Designing a minibinder for a mycobacterial HxlR family regulator

The target is an HxlR family transcriptional regulator from Mycobacterium sp. 852002-50816_SCH5313054-b.

Target sequence: MALLDLLGRRWAMRVIWELRADELTFRQLQQRCSGVSASALNSRLRELREAGILGRGTDGYRLTEEGRSLLQAYEPLGRWAKRWARRQAGVAV

Starting binder sequence: PTKAEIGRGYLDESRQILASYKKKGNERTRVAYKLALIQLRLEAFDYATDAELDEMERIIRQV

Structure prediction before any mutation:
């Protein structure tokens, strides 16, 4: 659950998602994560790097191969959780 | 449905799930609720406005 706690922190999944296709600088990530403070973004990037999910490229941050694999593994679990939560809420869809 | 309608739908559903969490959520189910909200926001990236995405993030934070 430590990994899931990290992924649930503010901005963590947003950062992973934004890095899925390209390297992005700190400033580019900050712009895409509207409203994030520099301190909060820096903390998220450090935590994700220490977990091996992202690293530094030539001109910015990038997902590692492990980070890409994590995103792929997460999606079916997230879909399951969405269906489960809909049942708790009584949502017809 | 239009792109804008799909985006608003994600926010609406996030609000419904948050209400369910506040009504009957507990420590044992909190992670499942949070994963659901994170998944909805992930799916919403290509449809929702920045304002809607920001509100969805605020909803996640409440869980």
């Amino acid at each position: 659950m430590a990994l899931l706690d990290l992924l649930g922190r503010r901005w963590a999944m947003r950062v992973i998602w934004e890095l899925r296709a390209d390297e992005l600088t700190f400033r580019q990530l900050q712009q895409r994560c509207s409203g994030v403070s520099a301190s909060a973004l820096n903390s998220r990037l450090r935590e994700l790097r220490e977990a091996g999910i992202l690293g530094r490229g030539t001109d910015g941050y990038r997902l590692t191969e492990e980070g890409r694999s994590l995103l792929q593994a997460y999606e079916p679990l997230g879909r399951w959780a969405k269906r489960w939560a809909r049942r708790q809420a009584g949502v017809a869809v | 449905p239009t792109k804008a309608e799909i985006g608003r739908g994600y926010l609406d559903e996030s609000r419904q799930i948050l209400a369910s969490y506040k009504k009957k959520g507990n420590e044992r189910t909190r992670v499942a609720y949070k994963l659901a909200l994170i998944q909805l926001r992930l799916e919403a990236f290509d449809y929702a406005t920045d304002a809607e995405l920001d509100e969805m993030e605020r909803i996640i934070r409440q869980v």

All structures and outcomes here are computed predictions, and none has been tested by experiment.

The first edit to the binder, E43A, is predicted to diminish binding. E43, on helix 2, lies against the target's K82 and forms a salt bridge with it. Alanine cannot pair with lysine this way, which probably accounts for the loss, although the mutant's pose is too uncertain to read contacts from. The starting design remains the template, the best design so far and the one on which each new edit is made.

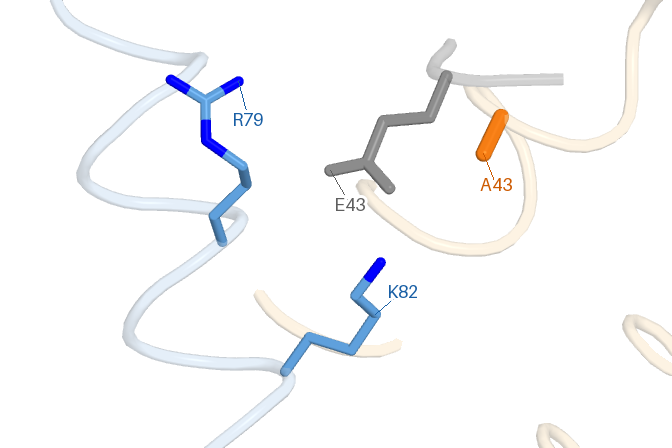
E43A near target R79 and K82, with the old side chain in gray, the new one in orange and target residues in blue. In every panel, a dashed line is a polar contact in that particular model; the discussion ignores those that don't recur across predictions.

With F45L, the modelled interaction stays about the same. The helix 2 phenylalanine rests on the target's R14 and W17, whereas leucine reaches only R14. A smaller hydrophobic side chain seems adequate here, but brings no advantage, so the template keeps F45.

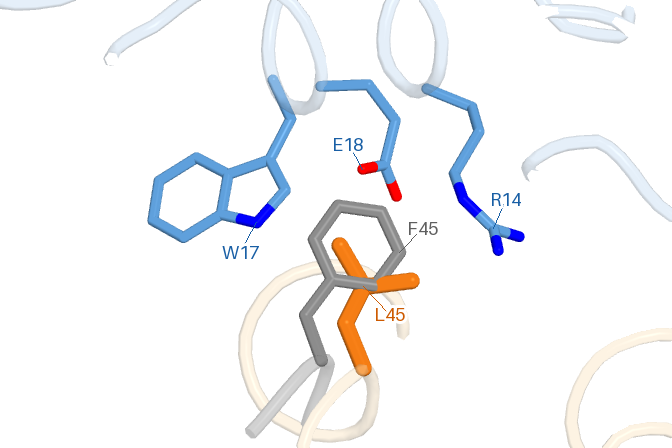
F45L beside target R14, W17 and E18.

The I17Y mutant is predicted to bind better. On helix 1, isoleucine touches the target's A85, and the longer tyrosine covers both A85 and R86. Elsewhere, binder S20 gains a hydrogen bond to the backbone of target Q88, and binder D46 a salt bridge with target R14. The benefit may come from the ring's broader surface, these distant adjustments or both. This mutant becomes the template.

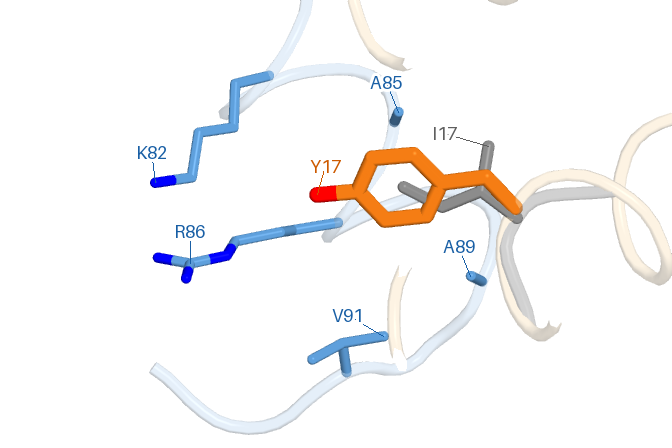
I17Y with target K82, A85, R86, A89 and V91, the old binder laid onto the new pose.

R41E is predicted to boost binding greatly. In the template, this helix 2 arginine hydrogen bonds to the backbone of target G8 and R9 and leans on R10, while glutamate only grazes target M13. A likely reason for the gain is charge: the target's R9, R10 and R14 make this region positive, suiting an acid better than another arginine.

The wider interface also shifts. Binder Y17, I38 and F45 gain contacts with target K82, M13 and W17 respectively. The recently acquired bonds from binder S20 and D46 disappear, as does a backbone hydrogen bond between binder Q39 and target Y74. The template now carries I17Y/R41E.

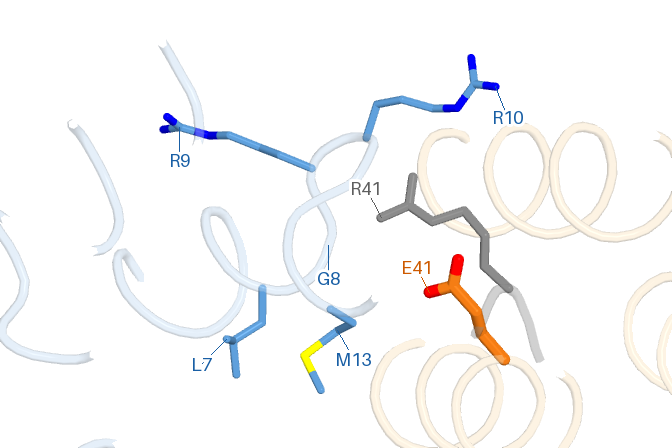
R41E among target L7, G8, R9, R10 and M13.

K24S leaves predicted binding essentially unchanged. The helix 1 lysine touches the target's Q88 and hydrogen bonds to its backbone, and serine makes no lasting contact. That bond apparently adds little, perhaps because water can replace it. The template keeps K24.

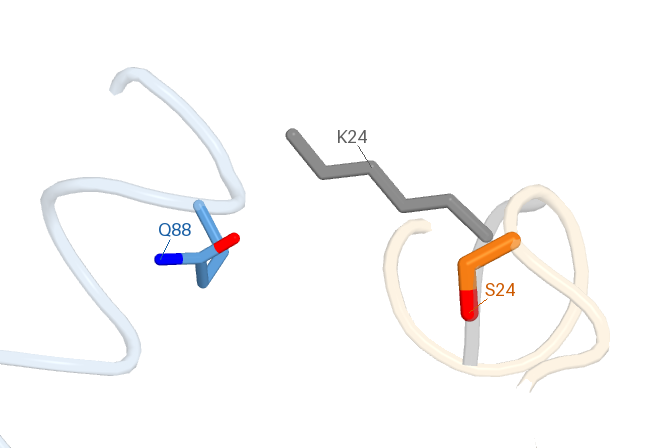
K24S near target Q88.

The modelled interaction gets much weaker with E41Y. Glutamate only brushes the target's M13, and tyrosine only brushes its W11, so direct contacts do not explain the drop. Since glutamate outperforms both a positive and a neutral residue, its value plausibly lies in longer-range attraction to the target's arginines. E41 stays.

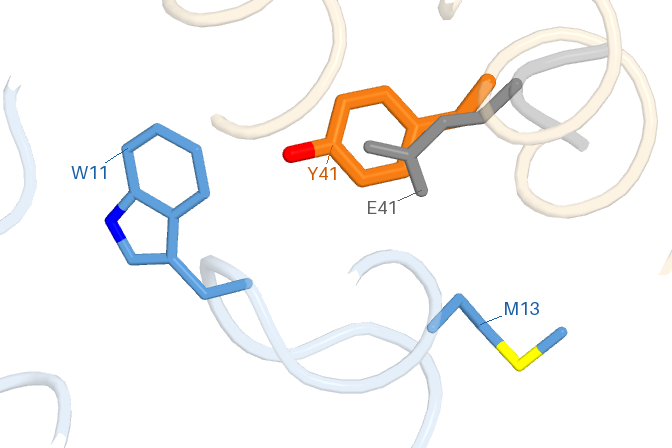
E41Y with target W11 and M13.

E13Y is predicted to diminish binding sharply. E13, on helix 1, lies along the target's R86 and forms a salt bridge with it. Tyrosine meets target V91 instead, and binder L35 picks up target A81. These nonpolar contacts appear to be a poor exchange for the charge pair, and the edit is dropped.

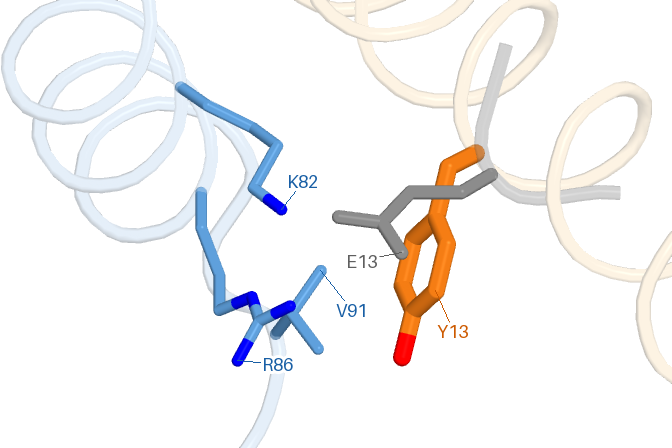
E13Y near target K82, R86 and V91.

The Y17R mutant is predicted to bind far worse. In the current template, Y17 spreads over the target's K82, A85 and R86 and hydrogen bonds to the K82 backbone. Arginine retains only A85, and binder E13, Q16 and V31 lose their packing against target R86, V91 and M1 respectively. Besides giving up the ring, the edit brings a positive charge near two basic target residues, which probably adds to the cost. Y17 is retained.

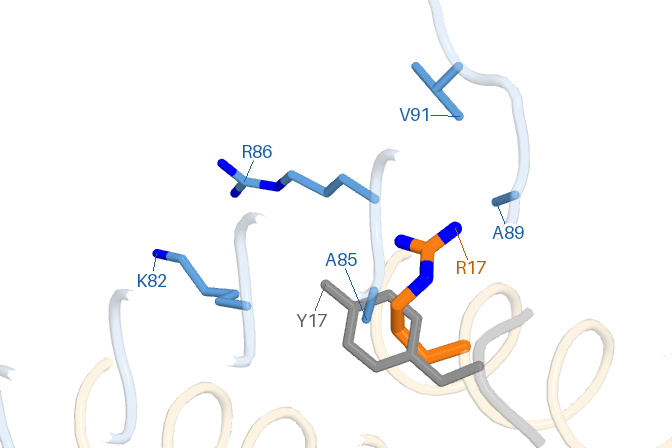
Y17R with target K82, A85, R86, A89 and V91.

A32L makes no clear difference to the modelled interaction. The helix 2 alanine sits against the target's W84. Leucine reaches W80 as well, and binder L35 gains target A81. There seems to be room for a larger side chain, but more contact need not mean a better design, and the template keeps A32.

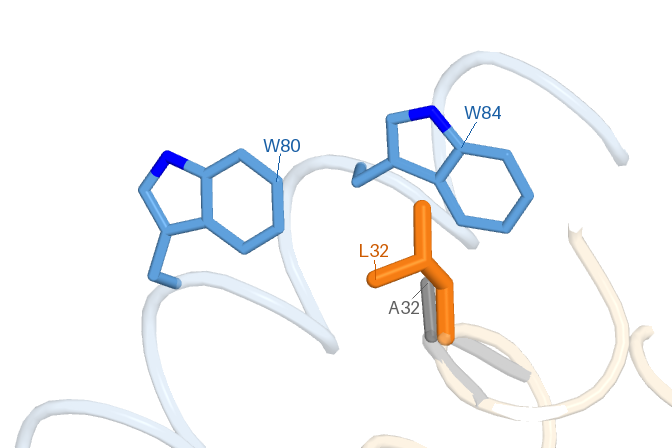
A32L beside target W80 and W84.

With E13Q, the modelled interaction gets weaker. Glutamine is about the size of glutamate but neutral, and it holds no stable contact where glutamate paired with target R86. Binder Q16 also loses target V91. Together with E13Y, this suggests that the negative charge itself matters, so E13 stays.

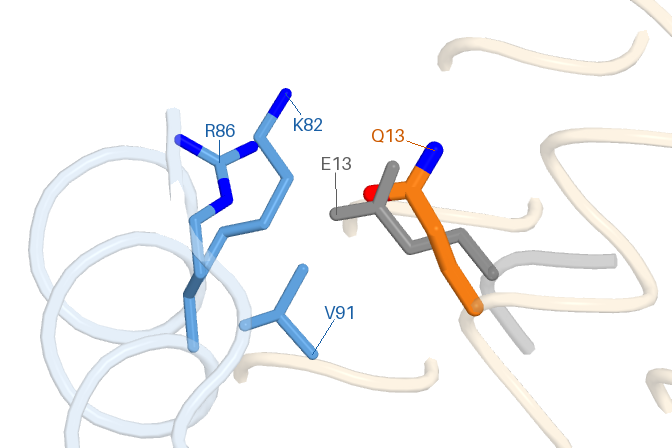
E13Q near target K82, R86 and V91.

L40H is predicted to diminish binding. The helix 2 leucine rests against the target's K82, and histidine keeps that contact while adding a hydrogen bond. Binder L35 and A36 also gain target A81 and K82 respectively. However, binder Y17 loses both its packing and its hydrogen bond with K82, and binder E13 no longer packs against target R86. The new bond seems to come at the expense of more useful neighbouring contacts, and the edit is not kept.

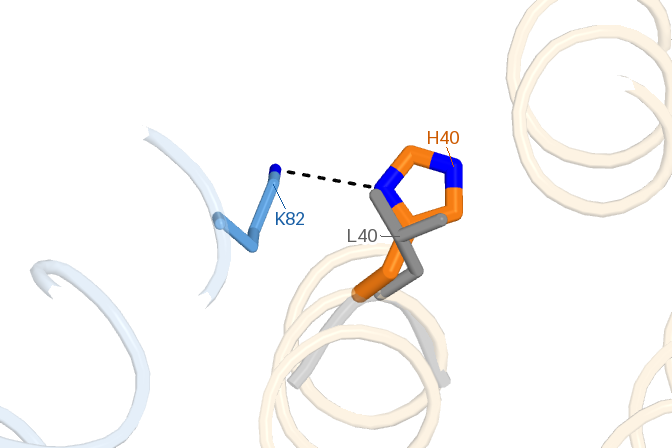
L40H beside target K82.

Y33L gives a mutant predicted to bind much worse. The helix 2 tyrosine lies against the target's W84, which leucine scarcely reaches. Packing is also lost between binder K24 and target Q88, and between binder E43 and target K82. Hydrophobicity alone appears insufficient here, perhaps because a broad, flat ring fits tryptophan better. The template keeps Y33.

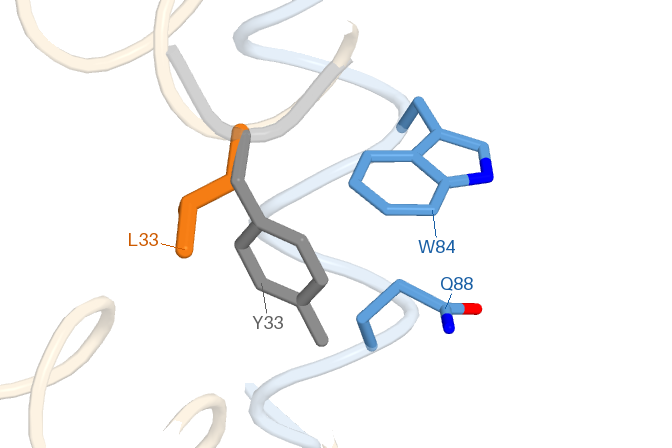
Y33L with target W84 and Q88.

D54A is predicted to boost binding. The aspartate, on helix 3, touches the target's R10 and forms a salt bridge with it, whereas alanine hardly meets R10 at all. The contacts do not explain the gain. One possibility is that alanine, which favors helices much more than aspartate does, steadies helix 3. The edit joins the template, now I17Y/R41E/D54A.

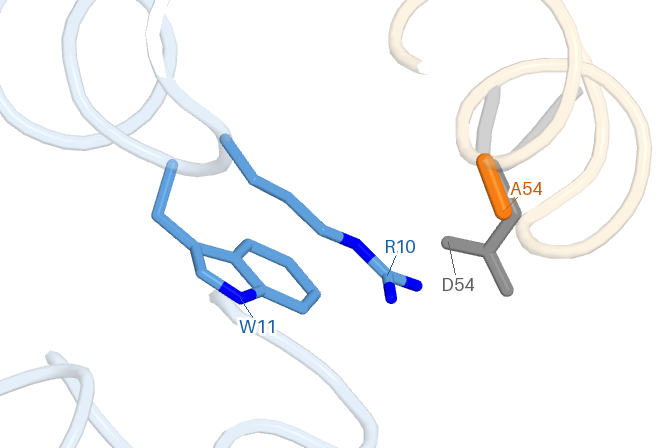
D54A near target R10 and W11.

The modelled interaction becomes far weaker with Y33N. Asparagine still contacts the target's W84, as tyrosine does, so merely touching that residue is not enough. With both a nonpolar and a polar replacement faring badly, the size and aromatic ring of tyrosine probably matter. Y33 remains.

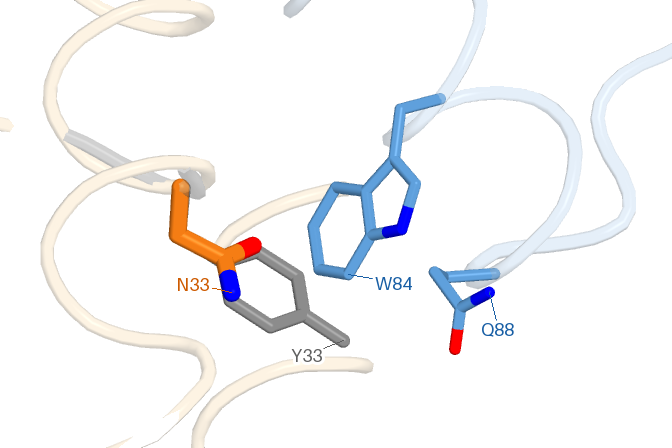
Y33N with target W84 and Q88.

The R30F mutant is predicted to bind about as well as the template. The helix 2 arginine only skims the target's M1 and D5, while phenylalanine settles against M1. This added hydrophobic contact brings no evident benefit, and the edit is not carried forward.

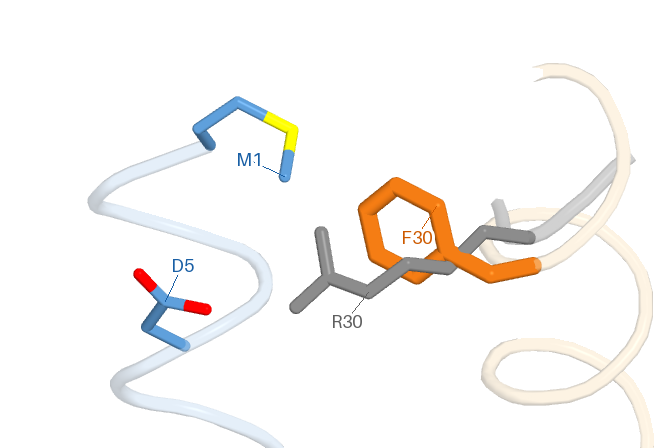
R30F beside target M1 and D5.

R30H likewise leaves predicted binding about where it was. Histidine makes only glancing contact with target M1 and loses arginine's faint touch on target D5. Three quite different side chains behave alike, suggesting that this position contributes little. R30 stays.

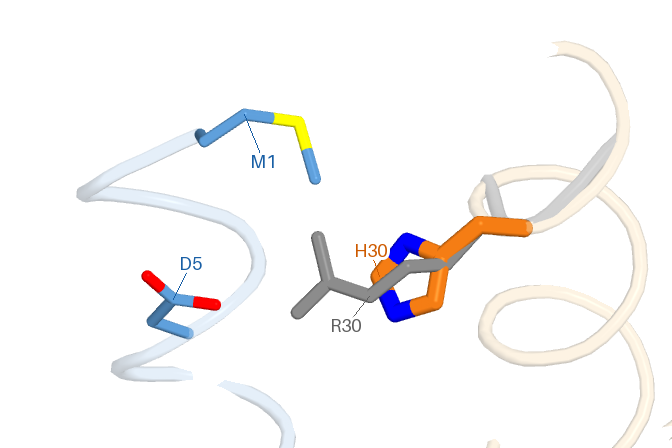
R30H beside target M1 and D5.

The best design overall is I17Y/R41E/D54A, which is predicted to bind far better than the starting design and has a confidently modelled interface.

Final binder sequence: PTKAEIGRGYLDESRQYLASYKKKGNERTRVAYKLALIQLELEAFDYATDAELAEMERIIRQV

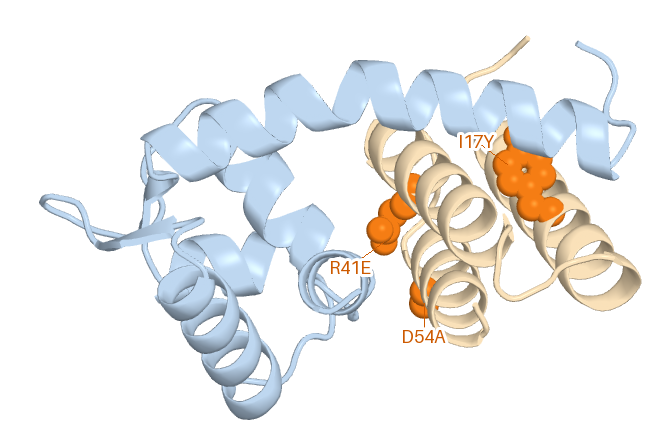
The whole final complex, with the target in pale blue, the binder in pale orange and the side chains of I17Y/R41E/D54A as orange spheres.

The predictions favor a binder that meets this target's basic residues with well-placed acids: glutamate at 13 for target R86, at 43 for target K82, and at 41 near the arginine-rich stretch. They also favor tyrosine at 17, across target K82, A85 and R86, and at 33, against target W84, with leucine preferred to histidine at 40. Binder L35, I38 and L42 form a hydrophobic face around target Y74, though no edit tests them. Binder positions 24, 30, 32 and 45 tolerate the replacements tried without gaining from them.

The changes the predictions disfavor are arginine at 17 or 41, loss of the acid at 13, 41 or 43, and smaller, nonaromatic residues at 33. Yet not every charge pair is worth keeping: at binder position 54, they prefer alanine to an aspartate that forms a salt bridge with target R10.